# Reshaping an antibody interface on a helical synthetase domain

The target is an aminoacyl-tRNA synthetase class I anticodon-binding domain-containing protein from an Actinomycetes bacterium, possibly just one domain of it.

Target sequence: MARSILQPVPVALPPEAQPTLTRFVELEASGLEPRALVRELKAVGGDLKALRLALTGTDRGPELWTVIAALPREEALRRVGAAL

Starting antibody Fv: VH: EVKLVESGGGLVQPGGSRKLSCAASGFTLSDYAMAWVRQAPGKGPEWVAFIWKFLGNKYYADTVTGRFTISRENAKNTLYLEMSSLRSEDTAMYYCARDNKRYNFFGGLGYWGQGTSVTVSS VL: DVVMTQTPLSLPVSLGDQASISCRSSQSSLLSFLNNFLHWYLQKPGQSPKLLIYKVSNRASGVPDRFSGSGSGTDFTLKISRVEAEDLGVYFCSQQALSSYTFGGGTKLEIK

Structure prediction before any mutation:
Amino acid sequence: MARSILQPVPVALPPEAQPTLTRFVELEASGLEPRALVRELKAVGGDLKALRLALTGTDRGPELWTVIAALPREEALRRVGAAL
Amino acid sequence: EVKLVESGGGLVQPGGSRKLSCAASGFTLSDYAMAWVRQAPGKGPEWVAFIWKFLGNKYYADTVTGRFTISRENAKNTLYLEMSSLRSEDTAMYYCARDNKRYNFFGGLGYWGQGTSVTVSS
Amino acid sequence: DVVMTQTPLSLPVSLGDQASISCRSSQSSLLSFLNNFLHWYLQKPGQSPKLLIYKVSNRASGVPDRFSGSGSGTDFTLKISRVEAEDLGVYFCSQQALSSYTFGGGTKLEIK
Repeated sequence: MARSILQPVPVALPPEAQPTLTRFVELEASGLEPRALVRELKAVGGDLKALRLALTGTDRGPELWTVIAALPREEALRRVGAAL
Repeated sequence: EVKLVESGGGLVQPGGSRKLSCAASGFTLSDYAMAWVRQAPGKGPEWVAFIWKFLGNKYYADTVTGRFTISRENAKNTLYLEMSSLRSEDTAMYYCARDNKRYNFFGGLGYWGQGTSVTVSS
Repeated sequence: DVVMTQTPLSLPVSLGDQASISCRSSQSSLLSFLNNFLHWYLQKPGQSPKLLIYKVSNRASGVPDRFSGSGSGTDFTLKISRVEAEDLGVYFCSQQALSSYTFGGGTKLEIK
């Protein structure tokens, strides 16, 4: 189910999403585990809806940390990087 | 009109300290990634430091880590570079620069000041 | 560490010529999306650098369309279709990583 929802389609996002997407790329590239990563982004008021849109192309689905955990690191970085 | 004006350079002895300032106008400094870039005589530019306002957002070149500190004062719309333990190889023109795009970290350095010269000589 | 290698180091031209400058990056494949954060600058004598091209192929504001950028992976090119006098100077490529910014050594565009 989660594999069938993992869409590679890029989503155009407003400039205000850039800080959240940039921070995600930093944390993901450093190897931070998904729950801690989402906790870090929440702590600084990150735009998690924008991150979900960048990762999946949708604003709905499983808990965000499970989406991140289901993706290979390089694929998560590729999807978010395409939105930068 | 976007403007960046560096100041605080000059002659300094090896081992000395210097604090550079960059006065920004025409934009809100905290909305942009900001950098210091230096250029030694006859050489290409060398990035020194970035500051970006998301958590954990100060970065330094290996050549200056532990000796230089980038900071900003949002109330004065001013960027700083504190330099300590200066060496002859730190001699350069020091430029303040701003990212091309608001909120962006990857848009390239779209605006540069005129630079302030630092000479480290005994 | 990312290393940027520019060729040629000096490029003599006549006005009206086409010019082509190359830049090669050592950036790792894990962060391959960062390869797209490749920028080009022109520095004229006595001036600070000026951004020409950002993210491989996007012209910065006010940059004439005779400048174009291209490339992918680790190999990038800046082309000038018809060199004008105001185009003379030193061209730098740069690549931005997550925690660093690296410039190439420069290519001097000069009159024959």

Residues are numbered sequentially along each chain, not by an antibody scheme. All structures and binding changes here are computed predictions, not experimental observations.

The heavy chain's CDR-H2 and CDR-H3 loops sit on the target's helical stretch from Pro15 to Glu26, mostly through aromatic side chains. The light chain covers target Val25, Leu77, Gly81 and the loop residue Leu84. This design is the first running best.

## 1. Heavy Arg102Val/Asn104Asp

In CDR-H3, heavy Arg102 grazes target Pro15, and heavy Asn104 hydrogen-bonds to target Gln18. Predicted engagement of the target wanes with these replacements, so the starting design stays.

No reliable pose emerges. Removing a positive charge and adding a negative one may be unwelcome near target Glu16.

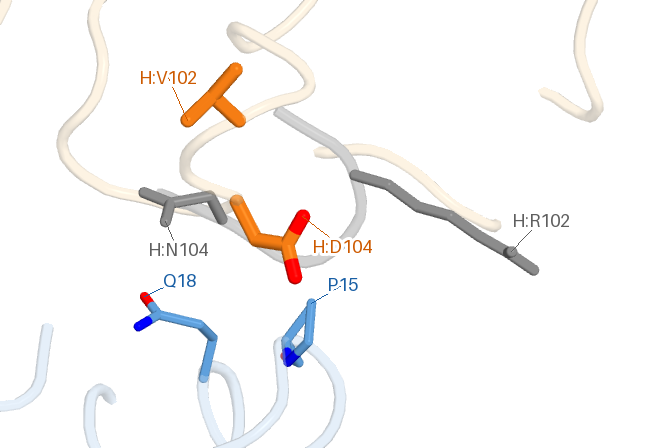
Heavy Arg102Val/Asn104Asp overlaid on the earlier pose near target Pro15 and Gln18, with old side chains gray, new ones orange and target residues blue. Only one of the repeated predictions is pictured each time, with dashes for its possible hydrogen bonds; some don't hold up in repeat predictions, and the text doesn't count them.

## 2. Heavy Phe54Tyr/Tyr103Phe and light Leu98Phe

Heavy Phe54 rests on target Pro19, heavy Tyr103 on target Pro15, Glu16 and Pro19, and light Leu98 (CDR-L3) on target Val25. As a result of these replacements, much predicted affinity is gained, and all are carried into the new running best.

Both heavy-chain rings keep their partners, while light Phe98 spreads across target Thr22, Val25 and Glu26. Heavy Trp52 gains target Thr22, heavy Leu55 trades target Arg23 and Val44 for Thr22 and Glu26, and heavy Asn104 loses its hydrogen bond. Broader packing along the helix plausibly helps, though no single replacement can be credited.

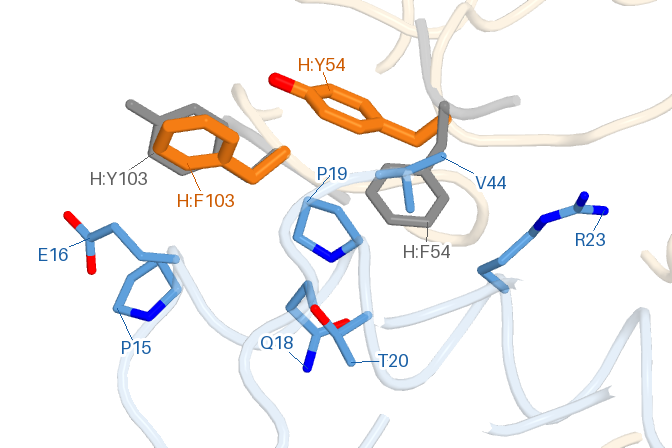
Heavy Tyr103Phe/Phe54Tyr near target Pro15, Glu16, Pro19 and Arg23.

## 3. Heavy Phe106Ile and light Phe33Leu

Heavy Phe106 contacts target Leu84, and light Phe33 (CDR-L1) covers target Val25, Leu77, Gly81 and Leu84. When it comes to this pair, modelled binding gets much worse.

The complex has no dependable pose. Smaller aliphatic side chains may not fill the space the rings occupy.

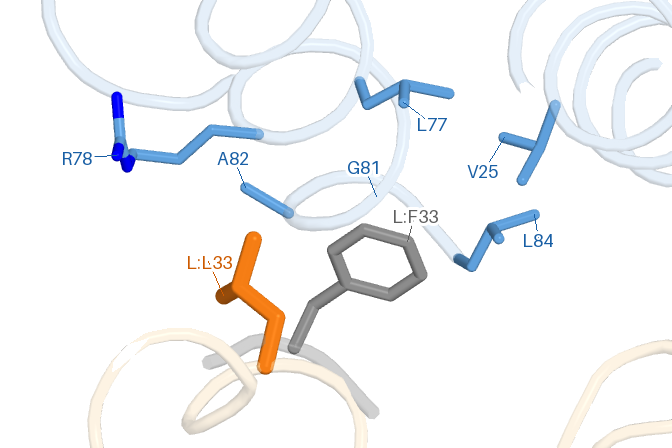
Light Phe33Leu overlaid on the earlier pose near target Val25, Leu77, Gly81 and Leu84.

## 4. Heavy Tyr54Glu/Leu55Glu

Heavy Tyr54 lies against target Pro19, and heavy Leu55 against target Thr22 and Glu26. The variant probably binds far worse, by prediction.

Its placement is uncertain. The glutamates likely sacrifice nonpolar packing and bring negative charge close to target Glu26.

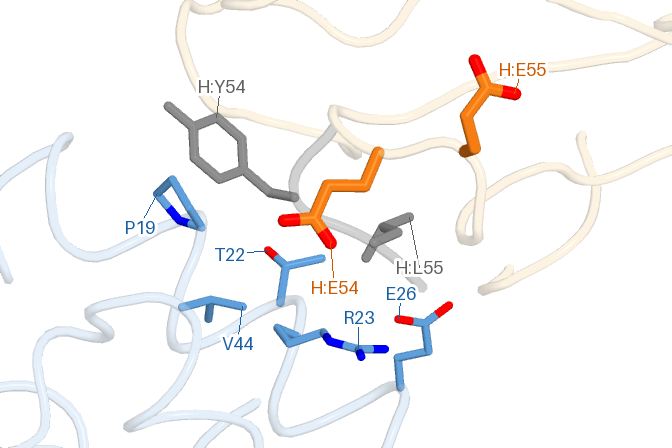
Heavy Leu55Glu/Tyr54Glu overlaid on the earlier pose near target Pro19, Thr22 and Glu26.

## 5. Heavy Tyr54Met/Tyr59Gly and light Leu30Phe

Heavy Tyr54 touches target Pro19, heavy Tyr59 hydrogen-bonds to target Glu26, and light Leu30 has no lasting contact. The computed call on these replacements is strongly unfavorable.

Heavy Met54 reaches target Pro19 and Val44, but heavy Gly59 and light Phe30 find no steady partner. Target Thr22 gains heavy Phe106 and loses light Phe98. Heavy Gly56 and Asn57 also lose hydrogen bonds to target Glu26, so stripping that carboxylate of partners is a likely cost.

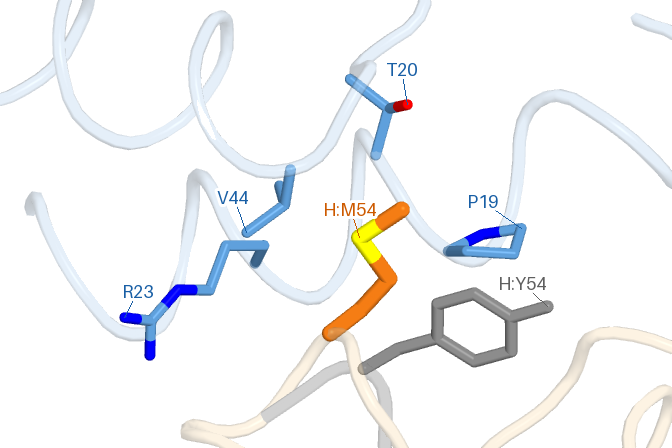
Heavy Tyr54Met near target Pro19, Arg23 and Val44.

## 6. Light Leu30Tyr/Leu31Val

Light Leu30 makes no stable contact, while light Leu31 leans on target Leu77. Modelled engagement of the target falls sharply.

Light Tyr30 hydrogen-bonds to the backbone of target Ala29, light Val31 retains target Leu77, and heavy Phe106 gains target Thr22. However, heavy Gly56 and Asn57 again release target Glu26, suggesting that a new bond at the edge cannot repay that loss.

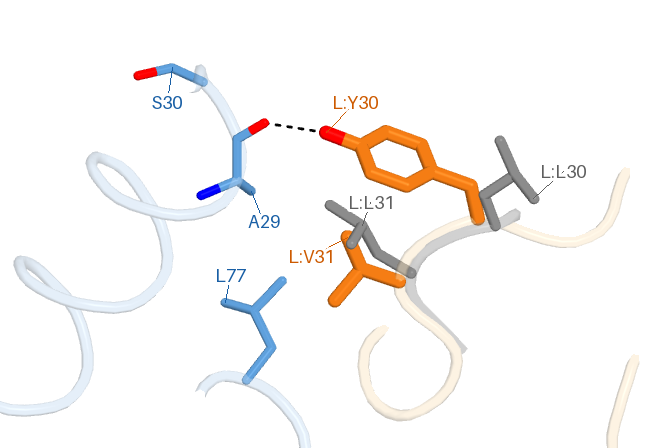
Light Leu31Val/Leu30Tyr near target Ala29, Ser30 and Leu77, with the old binder overlaid on the new pose.

## 7. Light Leu31Asn/Phe33Thr/Phe98Gln

Light Leu31 and Phe33 share target Leu77, and light Phe33 and Phe98 share target Val25. With these replacements, much of the expected affinity is lost.

No convincing pose forms. Polar side chains probably make poor covers for this hydrophobic patch.

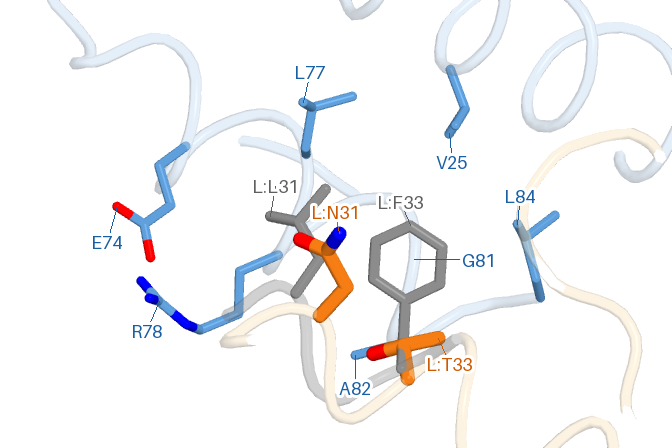
Light Phe33Thr/Leu31Asn overlaid on the earlier pose near target Val25, Leu77 and Leu84.

## 8. Heavy Gly56Gln and light Phe98Arg

Heavy Gly56 bonds through its backbone to target Glu26, and light Phe98 spans target Thr22, Val25 and Glu26. Here, predicted binding gets far worse.

The pose is unresolved. Arginine could in principle pair with target Glu26, but it may be a poor substitute for a ring on target Val25.

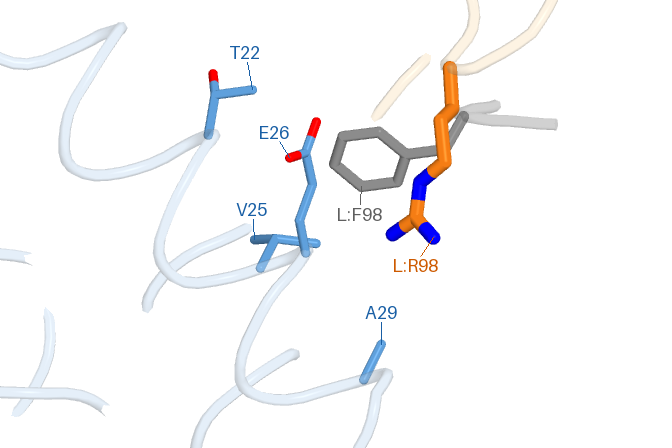
Light Phe98Arg near target Thr22, Val25 and Glu26.

## 9. Heavy Asn104Asp and light Phe33Ile/Phe37Asn

Heavy Asn104 now only brushes target Gln18. Light Phe33 covers the patch around target Leu77 and shares target Leu84 with light Phe37. The variant is expected to bind much more weakly.

There is no trustworthy pose. Removing both rings probably uncovers target Leu84, and the aspartate may add to the penalty.

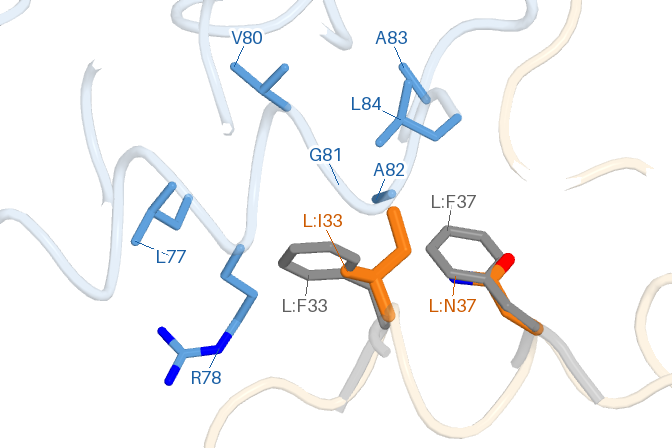
Light Phe33Ile/Phe37Asn overlaid on the earlier pose near target Leu77, Gly81 and Leu84.

## 10. Heavy Gly56His/Phe103Val

Heavy Gly56 offers its backbone to target Glu26, while heavy Phe103 covers target Pro15, Glu16 and Pro19. The predicted effect on binding is unfavorable.

Heavy His56 only skims target Arg23 and Glu26, heavy Val103 keeps the prolines but loses target Glu16, and heavy Asn57 loses its bond to target Glu26. New packing by heavy Leu55 on target Arg23 and heavy Asn104 on target Gln18 apparently fails to compensate.

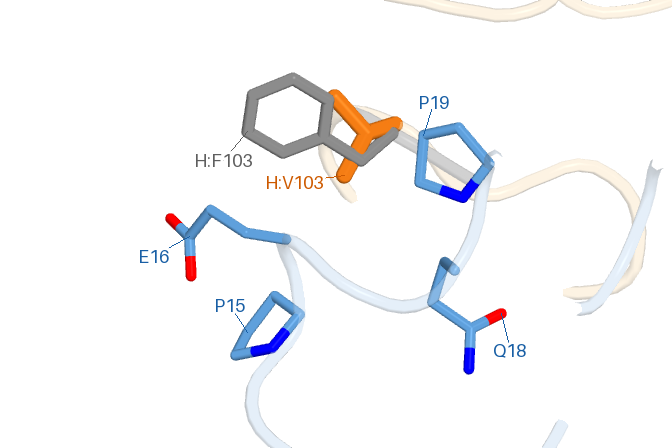
Heavy Phe103Val near target Pro15, Glu16 and Pro19.

## 11. Heavy Tyr54Met and light Leu31Ala

Heavy Tyr54 sits on target Pro19, and light Leu31 on target Leu77. Computed engagement weakens greatly in this variant.

No pose is well supported. Proline packs well against aromatic rings, and alanine has little reach, so both contacts may suffer.

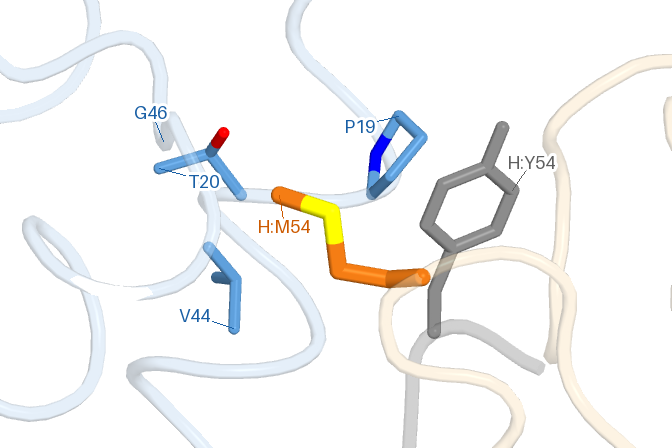
Heavy Tyr54Met near target Pro19, Thr20 and Val44.

## 12. Heavy Tyr59Phe/Phe103Tyr and light Phe33Tyr

Heavy Tyr59 hydrogen-bonds to target Glu26, heavy Phe103 covers target Pro15, Glu16 and Pro19, and light Phe33 occupies the patch around target Leu77. These hydroxyl changes cost a great deal of predicted affinity.

The pose becomes uncertain. Heavy Phe59 cannot make the side-chain hydrogen bond, and light Tyr33 may push a polar group into nonpolar surroundings.

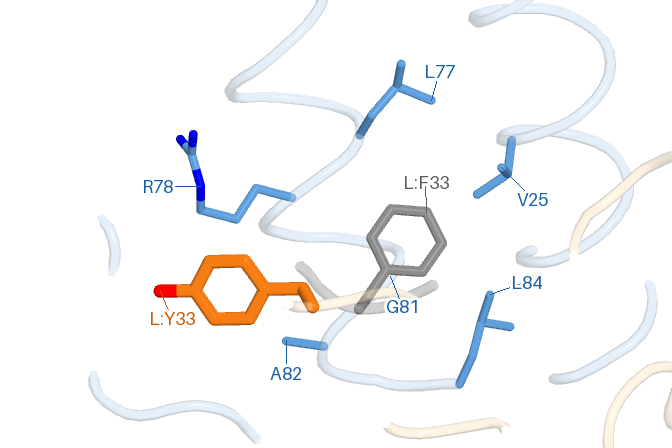
Light Phe33Tyr overlaid on the earlier pose near target Val25, Leu77 and Gly81.

## 13. Light Leu31Trp/Lys55Met

Light Leu31 contacts target Leu77, and light Lys55 (CDR-L2) lightly touches target Leu84. For this design, modelled binding gets much worse.

It yields no reliable pose. Tryptophan may be too bulky, and methionine removes a positive charge near the target's end, but the contacts cannot separate these possibilities.

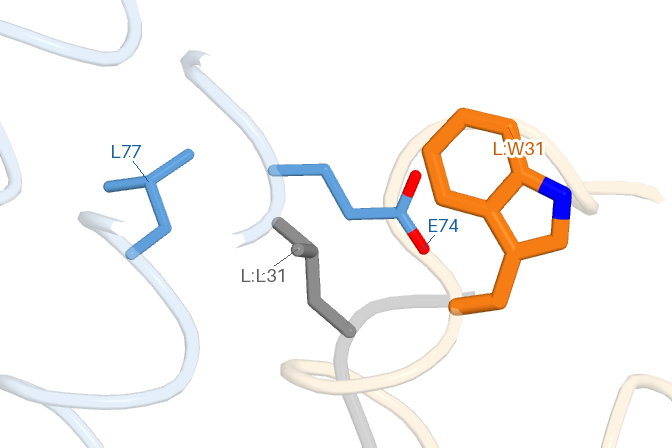
Light Leu31Trp near target Glu74 and Leu77.

## 14. Heavy Leu55His/Asn57His

Heavy Leu55 lies on target Thr22 and Glu26, while heavy Asn57 bonds to target Glu26 through backbone and side chain. The model suggests that this variant binds far worse.

Its position is unsettled. The rigid imidazoles may not reproduce the packing and hydrogen-bond geometry around the glutamate.

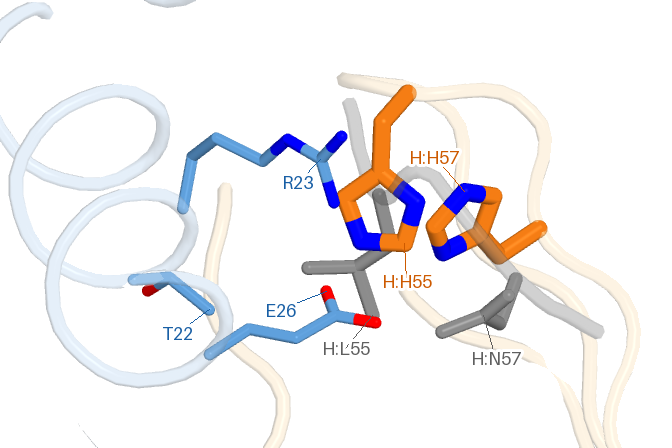
Heavy Leu55His/Asn57His near target Thr22, Arg23 and Glu26.

## 15. Heavy Gly56Arg/Asn57Arg

Heavy Gly56 and Asn57 both hydrogen-bond to target Glu26. The computed call on this pair is favorable, and both replacements enter the new running best.

Heavy Arg56 keeps the backbone bond, lies along target Arg23, Leu27 and Glu40, and forms a salt bridge with that Glu40. Heavy Arg57 only grazes target Glu26. The heavy Tyr54 backbone now bonds to target Arg23, heavy Tyr59 packs against target Glu26, and heavy Leu55 leaves target Thr22. The long reach and charge of heavy Arg56 offer a likely explanation, although it is never tested alone.

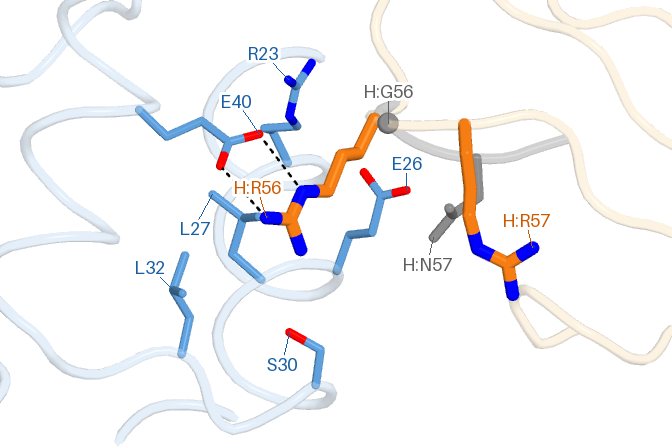
Heavy Gly56Arg/Asn57Arg near target Arg23, Glu26, Leu27 and Glu40.

## 16. Light Leu30Asn/Lys55Glu

Light Leu30 brushes target Glu74, and light Lys55 hydrogen-bonds to the backbone of target Leu84. Predicted engagement drops steeply, so the running best stays.

No dependable pose remains. Glutamate cannot replace lysine as a hydrogen-bond donor, which may explain the loss.

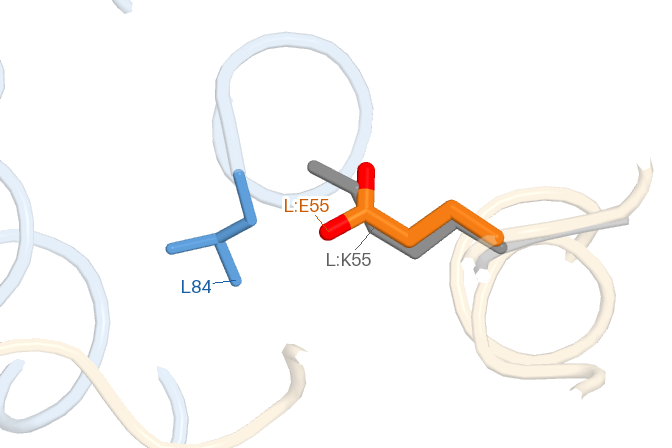
Light Lys55Glu overlaid on the earlier pose near target Leu84.

## The resulting antibody

Design 15 is the best overall, carrying heavy Phe54Tyr/Gly56Arg/Asn57Arg/Tyr103Phe and light Leu98Phe. It is predicted to bind far better than the start, with moderate confidence in the modelled interface.

Final sequences: VH: EVKLVESGGGLVQPGGSRKLSCAASGFTLSDYAMAWVRQAPGKGPEWVAFIWKYLRRKYYADTVTGRFTISRENAKNTLYLEMSSLRSEDTAMYYCARDNKRFNFFGGLGYWGQGTSVTVSS VL: DVVMTQTPLSLPVSLGDQASISCRSSQSSLLSFLNNFLHWYLQKPGQSPKLLIYKVSNRASGVPDRFSGSGSGTDFTLKISRVEAEDLGVYFCSQQAFSSYTFGGGTKLEIK

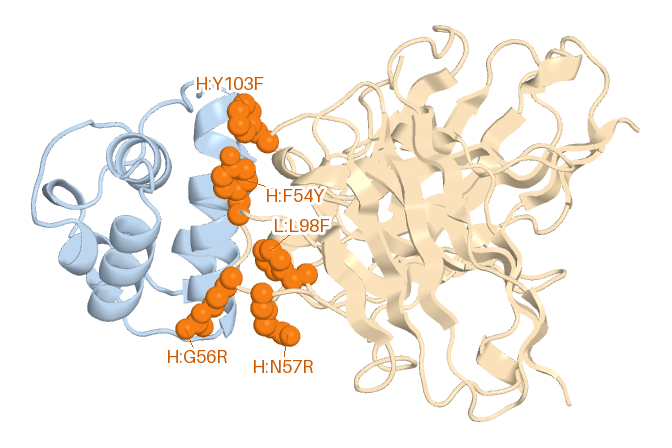
The final complex, with the target pale blue, the binder pale orange and side chains that differ from the start as orange spheres.

## What this target wants

The predictions favor aromatic cover along the target's helix: heavy Trp52, Tyr54 and Phe103 around target Pro19, with heavy Phe105 on target Thr22 and light Phe98 spanning target Thr22, Val25 and Glu26. They also favor light Phe33 on target Val25 and Leu77, and heavy Phe106 and light Phe37 on target Leu84.

The preferred polar partners are heavy Tyr59 and the heavy Arg56 backbone for target Glu26, the heavy Arg56 side chain for target Glu40, and light Lys55 for the target Leu84 backbone.

The predictions argue against adding acidic residues at this interface, shrinking its rings, putting polar groups on the hydrophobic patch, replacing light Leu31, or leaving target Glu26 without hydrogen bonds. Because every design combines replacements, these preferences for individual positions remain inferences.